The starting design is a 63-residue minibinder set against a TonB C-terminal domain-containing protein from Mucilaginibacter.

Target sequence: MQRVIILVGLICFGYFATAQQKLPKINPKDTTVYSAVDQQPQFGIDENAFNKYIVKNLNFQPDTTEELQWRVIASFIVEKDGSVSHIKVLRPKNTRFEKAFVDMLKAAPKWQQPAIHEGYYVRCEYSVPIHFHWASKYDD

Starting design: QKKKNSPFLEIDIVVERDDDGDGDDYIMKVTFYTNDPNDGSRKEYREAYRLRSEEAERRFFRQ

The two are predicted to dock like this:
Amino acid sequence: MQRVIILVGLICFGYFATAQQKLPKINPKDTTVYSAVDQQPQFGIDENAFNKYIVKNLNFQPDTTEELQWRVIASFIVEKDGSVSHIKVLRPKNTRFEKAFVDMLKAAPKWQQPAIHEGYYVRCEYSVPIHFHWASKYDD
Amino acid sequence: QKKKNSPFLEIDIVVERDDDGDGDDYIMKVTFYTNDPNDGSRKEYREAYRLRSEEAERRFFRQ
């Protein structure tokens, strides 16, 4: 009787300990920047949290007052701790948009969860192509 | 079974003058494209926001 009770208690305790070990690991020596992962980094709890942050906080200023549409490719790395690094605007460079994009990402909270790949938190590249179109003030 | 799961957010933004009302407003139409983490298909979200002229000038005109 007493031996059976002790055995059951140990089994239940083992289940609790196992459940607590489901978090991804960190390999400090892995410096790879992944372009494809098992789970994308998460900015917030809502899947649209990053979209909403961009719309609210990004200024989409053109380099000239006559530019009615433009395209850029922006990218950055989400680090293993949820911080952002290597923020780039690939085309065009050194624009007002690049400064605004960098400032917006630096002002953001840490990403709630970095990318997960093969049971590890990993560094991951995030791509943001942006197409901007300013329609005429008047119907032409 | 192997996922094509690249972190990706494509944004298509159209800002146009709102001709309704007093003509001081703008509409920002935004389309977001992402990769579905389950099957890699393109997902799309569309939203529209009304902007007063002052906000539109601050966000979209050169300063």
């Amino acid at each position: 009787m007493q031996r059976v009770i002790i055995l059951v208690g140990l089994i239940c305790f083992g289940y609790f300990a196992t459940a607590q070990q489901k978090l991804p690991k960190i390999n400090p020596k892995d410096t790879t920047v992944y372009s494809a992962v098992d789970q994308q980094p998460q900015f917030g709890i809502d899947e649209n949290a990053f979209n909403k942050y961009i719309v609210k906080n990004l200024n989409f200023q053109p380099d000239t007052t006559e530019e009615l549409q433009w395209r850029v490719i922006a990218s950055f790395i989400v680090e293993k701790d949820g911080s952002v690094s290597h923020i780039k605007v690939l085309r065009p460079k050194n624009t007002r948009f690049e400064k605004a994009f960098v400032d917006m990402l630096k002002a953001a909270p840490k990403w709630q969860q970095p990318a997960i790949h093969e049971g590890y938190y990993v560094r991951c590249e995030y791509s943001v192509p942006i197409h901007f179109h300013w329609a005429s003030k008047y119907d032409d | 079974q192997k996922k094509k799961n690249s972190p990706f957010l494509e944004i298509d933004i159209v800002v146009e003058r709102d001709d309704d009302g007093d003509g001081d407003d703008y509409i920002m139409k935004v389309t977001f494209y992402t990769n579905d983490p389950n099957d890699g298909s393109r997902k799309e979200y569309r939203e529209a926001y009304r902007l007063r002229s002052e906000e539109a000038e601050r966000r979209f005109f050169r300063q």

The binder's first strand and the loop before it pair, backbone to backbone, with the target's stretch from Ser127 to Ala135. Binder Leu9, Ile11, Ile13 and Val15 meet a hydrophobic surface that includes target Phe50, Ile54, Phe60, Phe132 and Trp134. The binder's other strands lie against the target helix bearing Asn51 and Val55, while its two ends reach target loops. All structures and binding outcomes here are computed estimates, and none has been measured.

## Trial 1

Mutating binder Pro7 to Val, Asn35 to Gln and Arg59 to Ala gives a far poorer predicted binder than the start. Pro7 originally nestles among target Val37, Pro41, Cys124 and Tyr126, while the other two residues make hydrogen bonds. Losing proline's rigid ring may loosen the loop, but the variant has no reliable placement from which to judge.

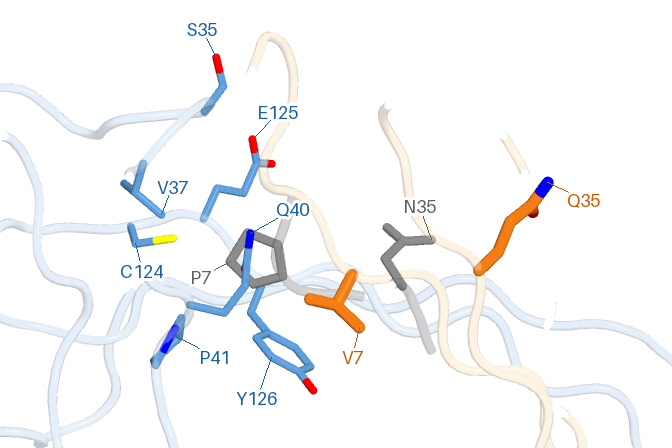
Pro7 to Val and Asn35 to Gln near target Val37, Gln40 and Tyr126, with old side chains gray, new ones orange and target residues blue. Here and below, any dashes link polar atoms that lie close in one sampled model; the text follows the consensus of the predictions, so the two can differ.

## Trial 2

With Ile13 to Thr, Arg17 to Glu and Val30 to Ala, the design is predicted to bind worse. The paired strand slips by two residues: Thr13 bonds to target His133 and Ala135, formerly the partners of binder Val15. Position 13 leaves target Phe60 and Phe132, perhaps because small, polar threonine suits them poorly. Glu17 loses target Lys137, though Ala30 still touches target Val55.

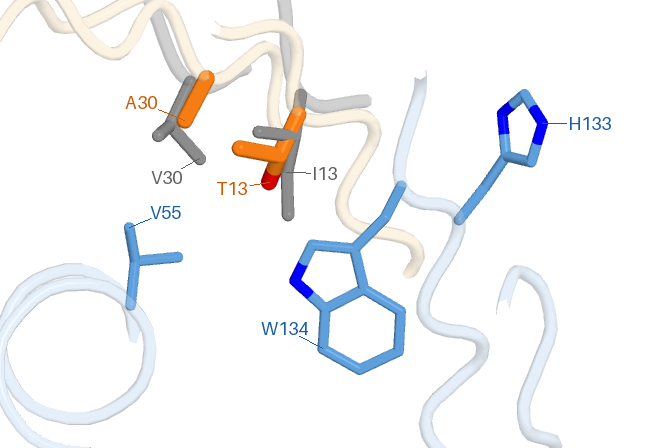
Ile13 to Thr and Val30 to Ala near target Val55, His133 and Trp134, with the old binder laid onto the new pose.

## Trial 3

Together, Glu10 to Tyr, Tyr49 to Phe and Arg59 to Ile are predicted to be neutral, so the start remains the best design so far. Tyr10 adds target His131 to its contact with Pro129, and Phe49 stays against target Val55. Ile59 gives up arginine's hydrogen bonds to the target backbone, suggesting that they are dispensable or offset by gains elsewhere.

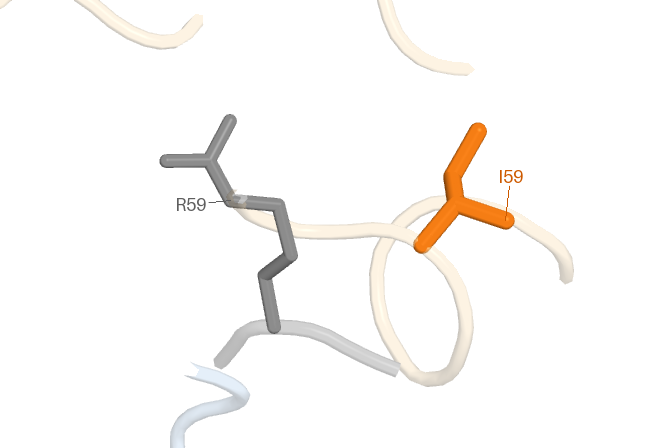
Arg59 to Ile, with the old binder laid onto the new pose and no target residue close enough to draw.

## Trial 4

A variant carrying Phe8 to Ala, Ile11 to Thr and Tyr26 to Phe scores level with the start and is not kept. Thr11 loses target Ile54 and Val128 but retains Ile130 and the strand's hydrogen bonds. Like isoleucine, threonine is β-branched, which may help preserve the pairing. Ala8 touches target Ser127 instead of Pro129, and Phe26 no longer holds against target Trp134.

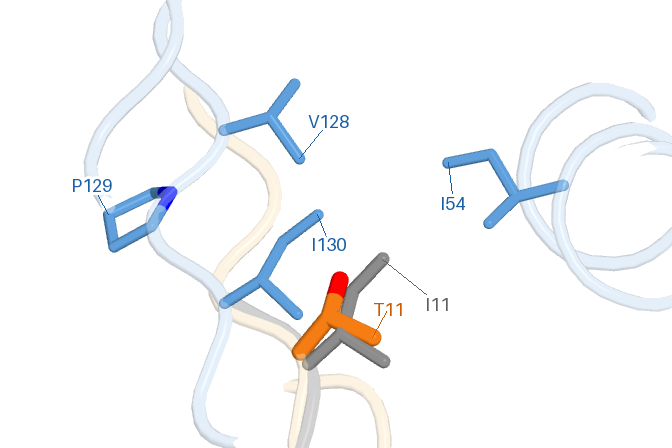
Ile11 to Thr beside target Ile54, Val128 and Ile130.

## Trial 5

Asn5 to Val, Glu16 to Arg and Arg59 to Lys yield a better predicted binder, and all three are carried forward. Val5 trades hydrogen bonds to target Asp38 and Gln40 for nonpolar contact with Val37, keeping its backbone pairing. Arg16 rests on target Ala135, which glutamate only grazed. Lys59 preserves the bonds to target Val55, Leu58 and Phe60 and also leans on Phe60, while binder Lys4 gains target Val37 and His117. Closer packing plausibly helps, though no single mutation can be credited.

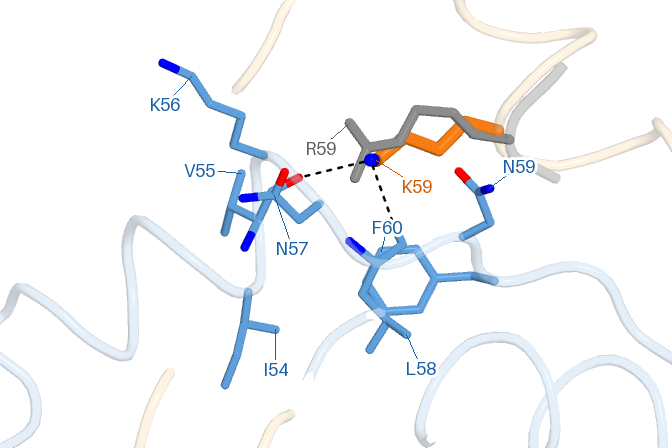
Arg59 to Lys beside target Val55, Leu58 and Phe60.

## Trial 6

Changing Phe8 to Trp, Tyr49 to Met and Phe61 to Leu puts the design far below the best design so far. Trp8 and Met49 keep their respective target partners, Ser127 and Val55, but Leu61 loses target Trp134. Binder Arg58 and Lys59 also shed hydrogen bonds. An aromatic ring at 61 may steady this end of the binder.

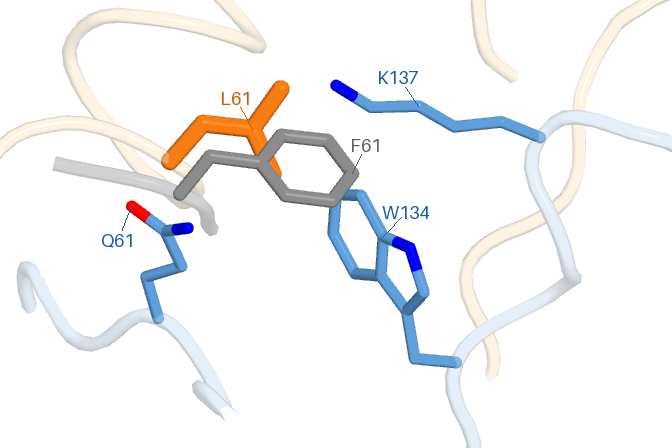
Phe61 to Leu near target Gln61 and Trp134.

## Trial 7

The combination of Val5 to Ala, Phe8 to Tyr and Arg62 to Asp is predicted to be deleterious. Ala5 loses both packing and backbone pairing with target Val37, while Tyr8 stays on target Ser127. Asp62 forms a salt bridge with target Arg96 that arginine could not, but this apparently fails to repay the loss in the N-terminal loop.

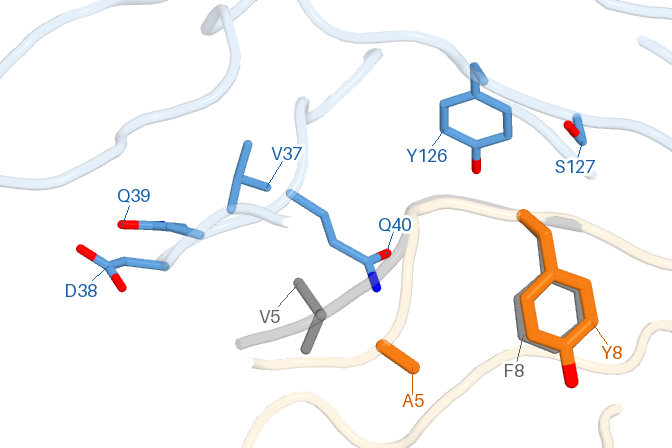
Val5 to Ala and Phe8 to Tyr near target Val37, Gln40 and Ser127.

## Trial 8

After Asp12 to Glu, Ile13 to Val and Tyr26 to Leu, the design is predicted to bind much worse, and its position becomes uncertain. Asp12 only brushed target His131, whereas Ile13 reached target Phe60 and Phe132, and Tyr26 met target Trp134. Trimming two side chains that face aromatic rings may leave that surface poorly filled.

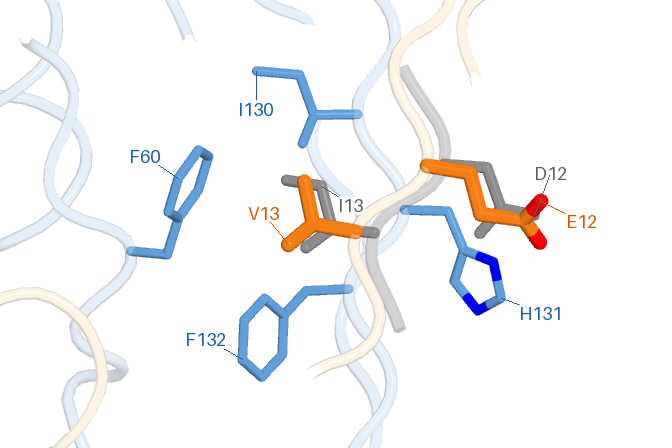
Ile13 to Val and Asp12 to Glu near target Phe60, His131 and Phe132, with the variant laid onto the earlier pose.

## Trial 9

Ile13 to Glu, Lys43 to Ala and Arg58 to Glu make a far poorer predicted binder, with no dependable pose. In the earlier arrangement, Glu13 would press a charge against target Phe60 and Phe132, a likely penalty. Ala43 also cannot keep lysine's salt bridge with target Glu47. Arg58 bonded to target Gln61 through its backbone, so its side chain's role is less clear.

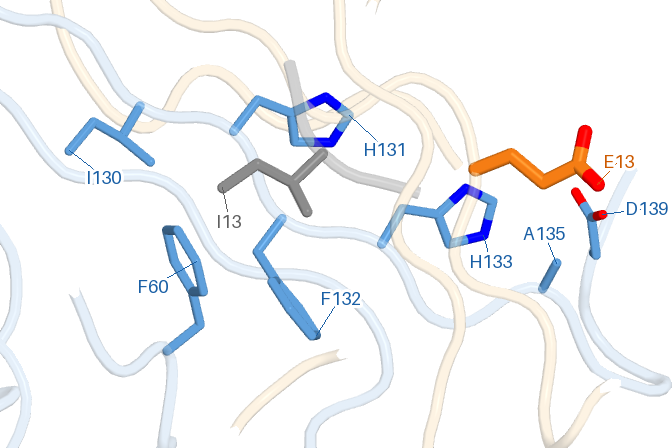
Ile13 to Glu near target Phe60 and Phe132, with the variant laid onto the earlier pose.

## Trial 10

With Ile13 to Leu, Asn35 to Pro and Tyr45 to Arg, the variant scores above the best design so far and replaces it. Leu13 keeps target Phe60 and Phe132 and the backbone bonds to His131 and His133, offering the same hydrophobic bulk in a different shape. Pro35 settles against target Gln40, where asparagine no longer had a lasting contact. Arg45, like tyrosine, lies on target Asn48. The gain belongs to the set as a whole.

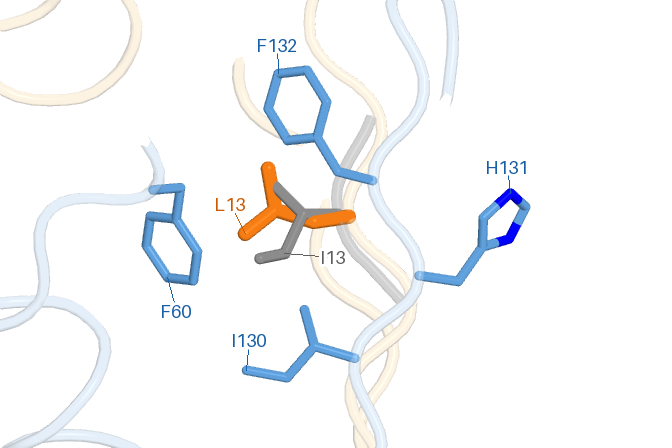
Ile13 to Leu beside target Phe60 and Phe132.

## Trial 11

Introducing Lys4 to Pro, Arg17 to Pro and Pro37 to Tyr is predicted to be strongly deleterious. The binder sits differently, and none of the new residues holds a target contact. Lys4 had lain against target Ala36, Val37 and His117. Proline restricts the backbone and cannot donate a hydrogen bond, so it may distort the loop at 4 or the strand at 17.

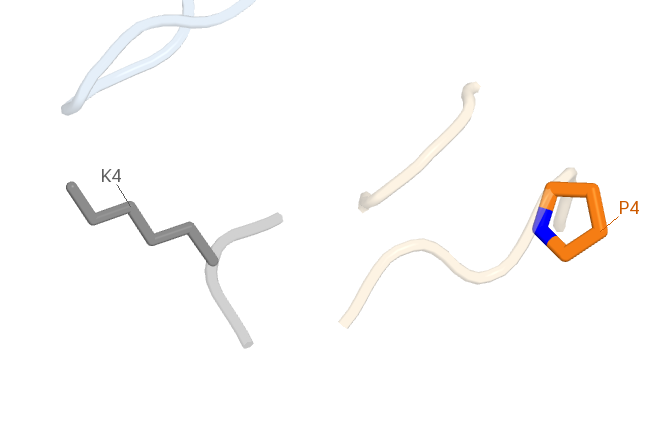
Lys4 to Pro, with the old binder laid onto the new pose and no target residue close enough to draw.

## Trial 12

The design bearing Ser6 to Tyr, Leu9 to Glu and Met28 to Val is predicted to bind worse. Tyr6 touches target Ser35 and Ala36 but loses serine's hydrogen bond, and Val28 loses a faint contact with target Val55. Glu9 keeps leucine's neighbors and adds a hydrogen bond to target Asn51. That bond may not cover the cost of placing a carboxylate against target Phe50 and Tyr126.

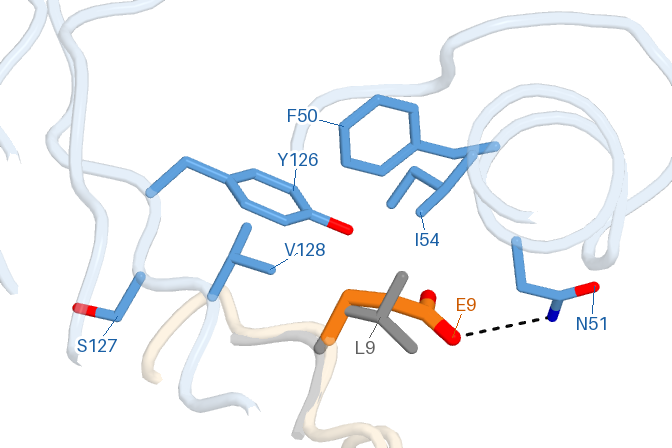
Leu9 to Glu among target Phe50, Asn51 and Tyr126.

## Trial 13

Leu13 to Ser, Met28 to Val and Lys43 to Arg score far below the best design so far, and the binder cannot be placed with confidence. Arg43 retains the charge that paired with target Glu47, and Met28 had little contact to lose. Ser13 is the likelier cause, being too small and polar to cover target Phe60 and Phe132.

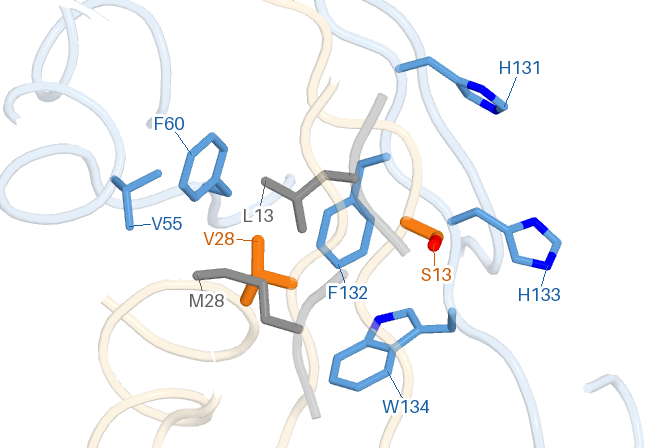
Leu13 to Ser and Met28 to Val near target Val55, Phe60 and Phe132, with the variant laid onto the earlier pose.

## Trial 14

Val5 to Ile, Lys29 to Asp and Arg62 to Gly leave predicted binding about the same and are not kept. Ile5 preserves the backbone bond to target Val37 and touches Gln40. Asp29 drops a marginal contact with target Asp140. Gly62 gives up a hydrogen bond to target Asp63 but also removes a positive charge near target Arg96, effects that may cancel.

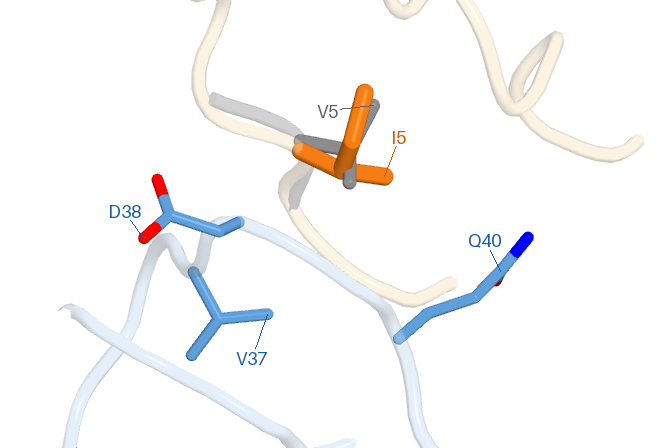
Val5 to Ile beside target Val37 and Gln40.

## Trial 15

Mutating Glu10 to Leu, Leu13 to Gln and Arg58 to Thr produces a much poorer predicted binder. Leu10 and Thr58 maintain the old contacts with target Pro129 and Gln61, respectively. Gln13 keeps its backbone bonds but loses target Phe60 and Phe132, and binder Val15 and Tyr26 lose their contacts with target Phe132 and Trp134. Strand pairing seems insufficient without this hydrophobic packing.

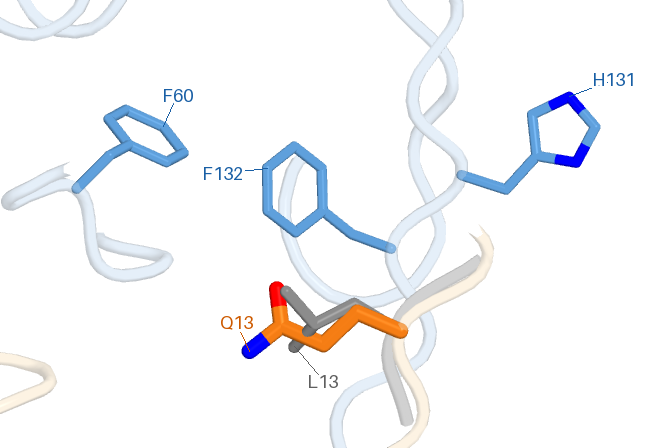
Leu13 to Gln beside target Phe60 and Phe132.

## Trial 16

With Val5 to Ile, Phe60 to Arg and Arg62 to Trp, the design is predicted to bind far worse. The pose changes, Ile5 leaves target Val37, and neither Arg60 nor Trp62 finds a lasting partner. Ile5 was tolerated in trial 14, which points toward the other mutations. Binder Phe60 had sat among target Phe60, Phe132 and Trp134, an aromatic cluster probably ill suited to a charge.

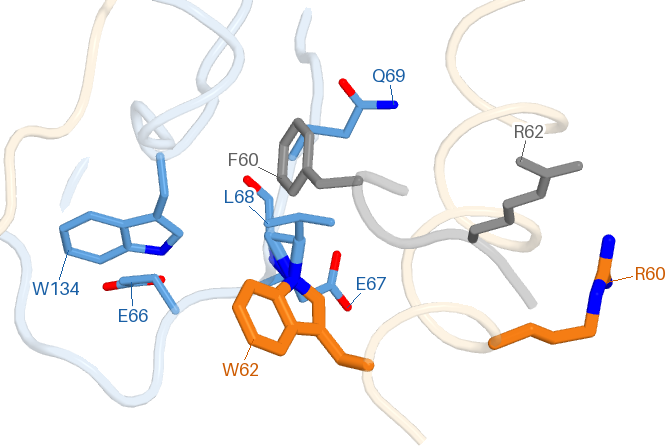
Phe60 to Arg and Arg62 to Trp near target Leu68, Gln69 and Trp134, with the old binder laid onto the new pose.

## Trial 17

Lys2 to Tyr, Phe32 to Leu and Arg58 to Lys are together predicted to be strongly deleterious. Tyr2 still only skims target Asp38, and Lys58 keeps the backbone bond to target Gln61. Leu32 retains target Asn51 but loses Val55, while binder Leu13 and Val15 lose target Phe60 and Phe132, respectively. The larger ring at 32 may support the surrounding packing.

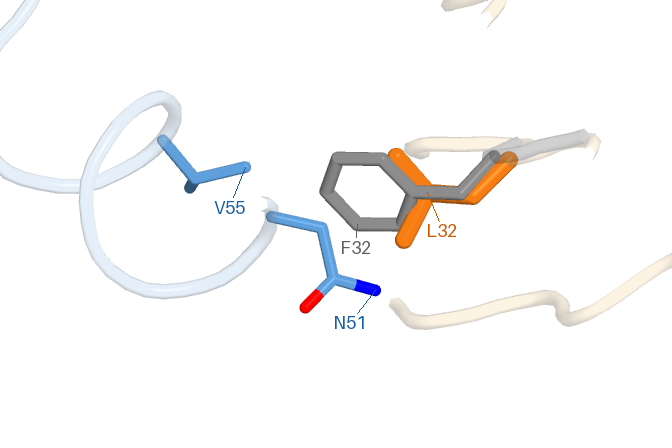
Phe32 to Leu beside target Asn51 and Val55.

## The resulting design

The best design overall comes from trial 10 and is predicted to bind far better than the start, with a confidently modelled interface. It carries Asn5 to Val, Ile13 to Leu, Glu16 to Arg, Asn35 to Pro, Tyr45 to Arg and Arg59 to Lys.

Final design: QKKKVSPFLEIDLVVRRDDDGDGDDYIMKVTFYTPDPNDGSRKERREAYRLRSEEAERKFFRQ

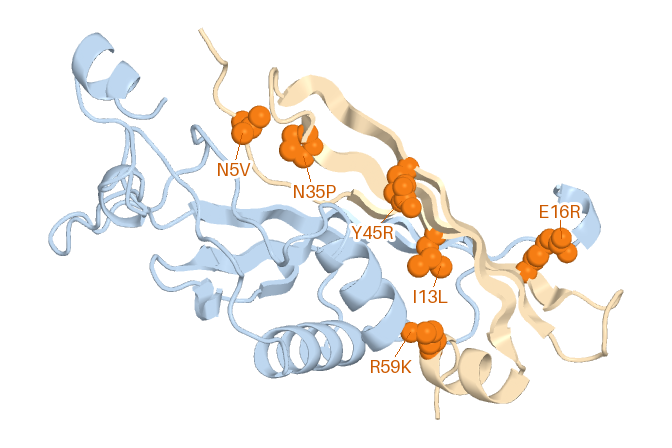
The final complex, with the target pale blue, the binder pale orange and side chains that differ from the start as orange spheres.

The predictions favor a binder strand paired with target Ser127 to Ala135 and backed by hydrophobic side chains. The clearest preference is for leucine or isoleucine at binder position 13, against target Phe60 and Phe132: every variant with a smaller or more polar residue there fares worse, though always alongside other mutations. Binder Leu9 and Val15 extend this nonpolar face. Aromatic rings appear favored at binder position 32, beside target Val55, and at 60 and 61, beside target Trp134.

In the binder's N-terminal loop, the predictions favor valine or isoleucine at 5 and retaining Lys4 and Pro7. Binder positions 8, 10, 11, 49, 59 and 62 each accept some substitution. They disfavor charges facing the target's aromatic rings, new prolines in the paired strand or its leading loop, and giving up packing in exchange for an isolated hydrogen bond or salt bridge.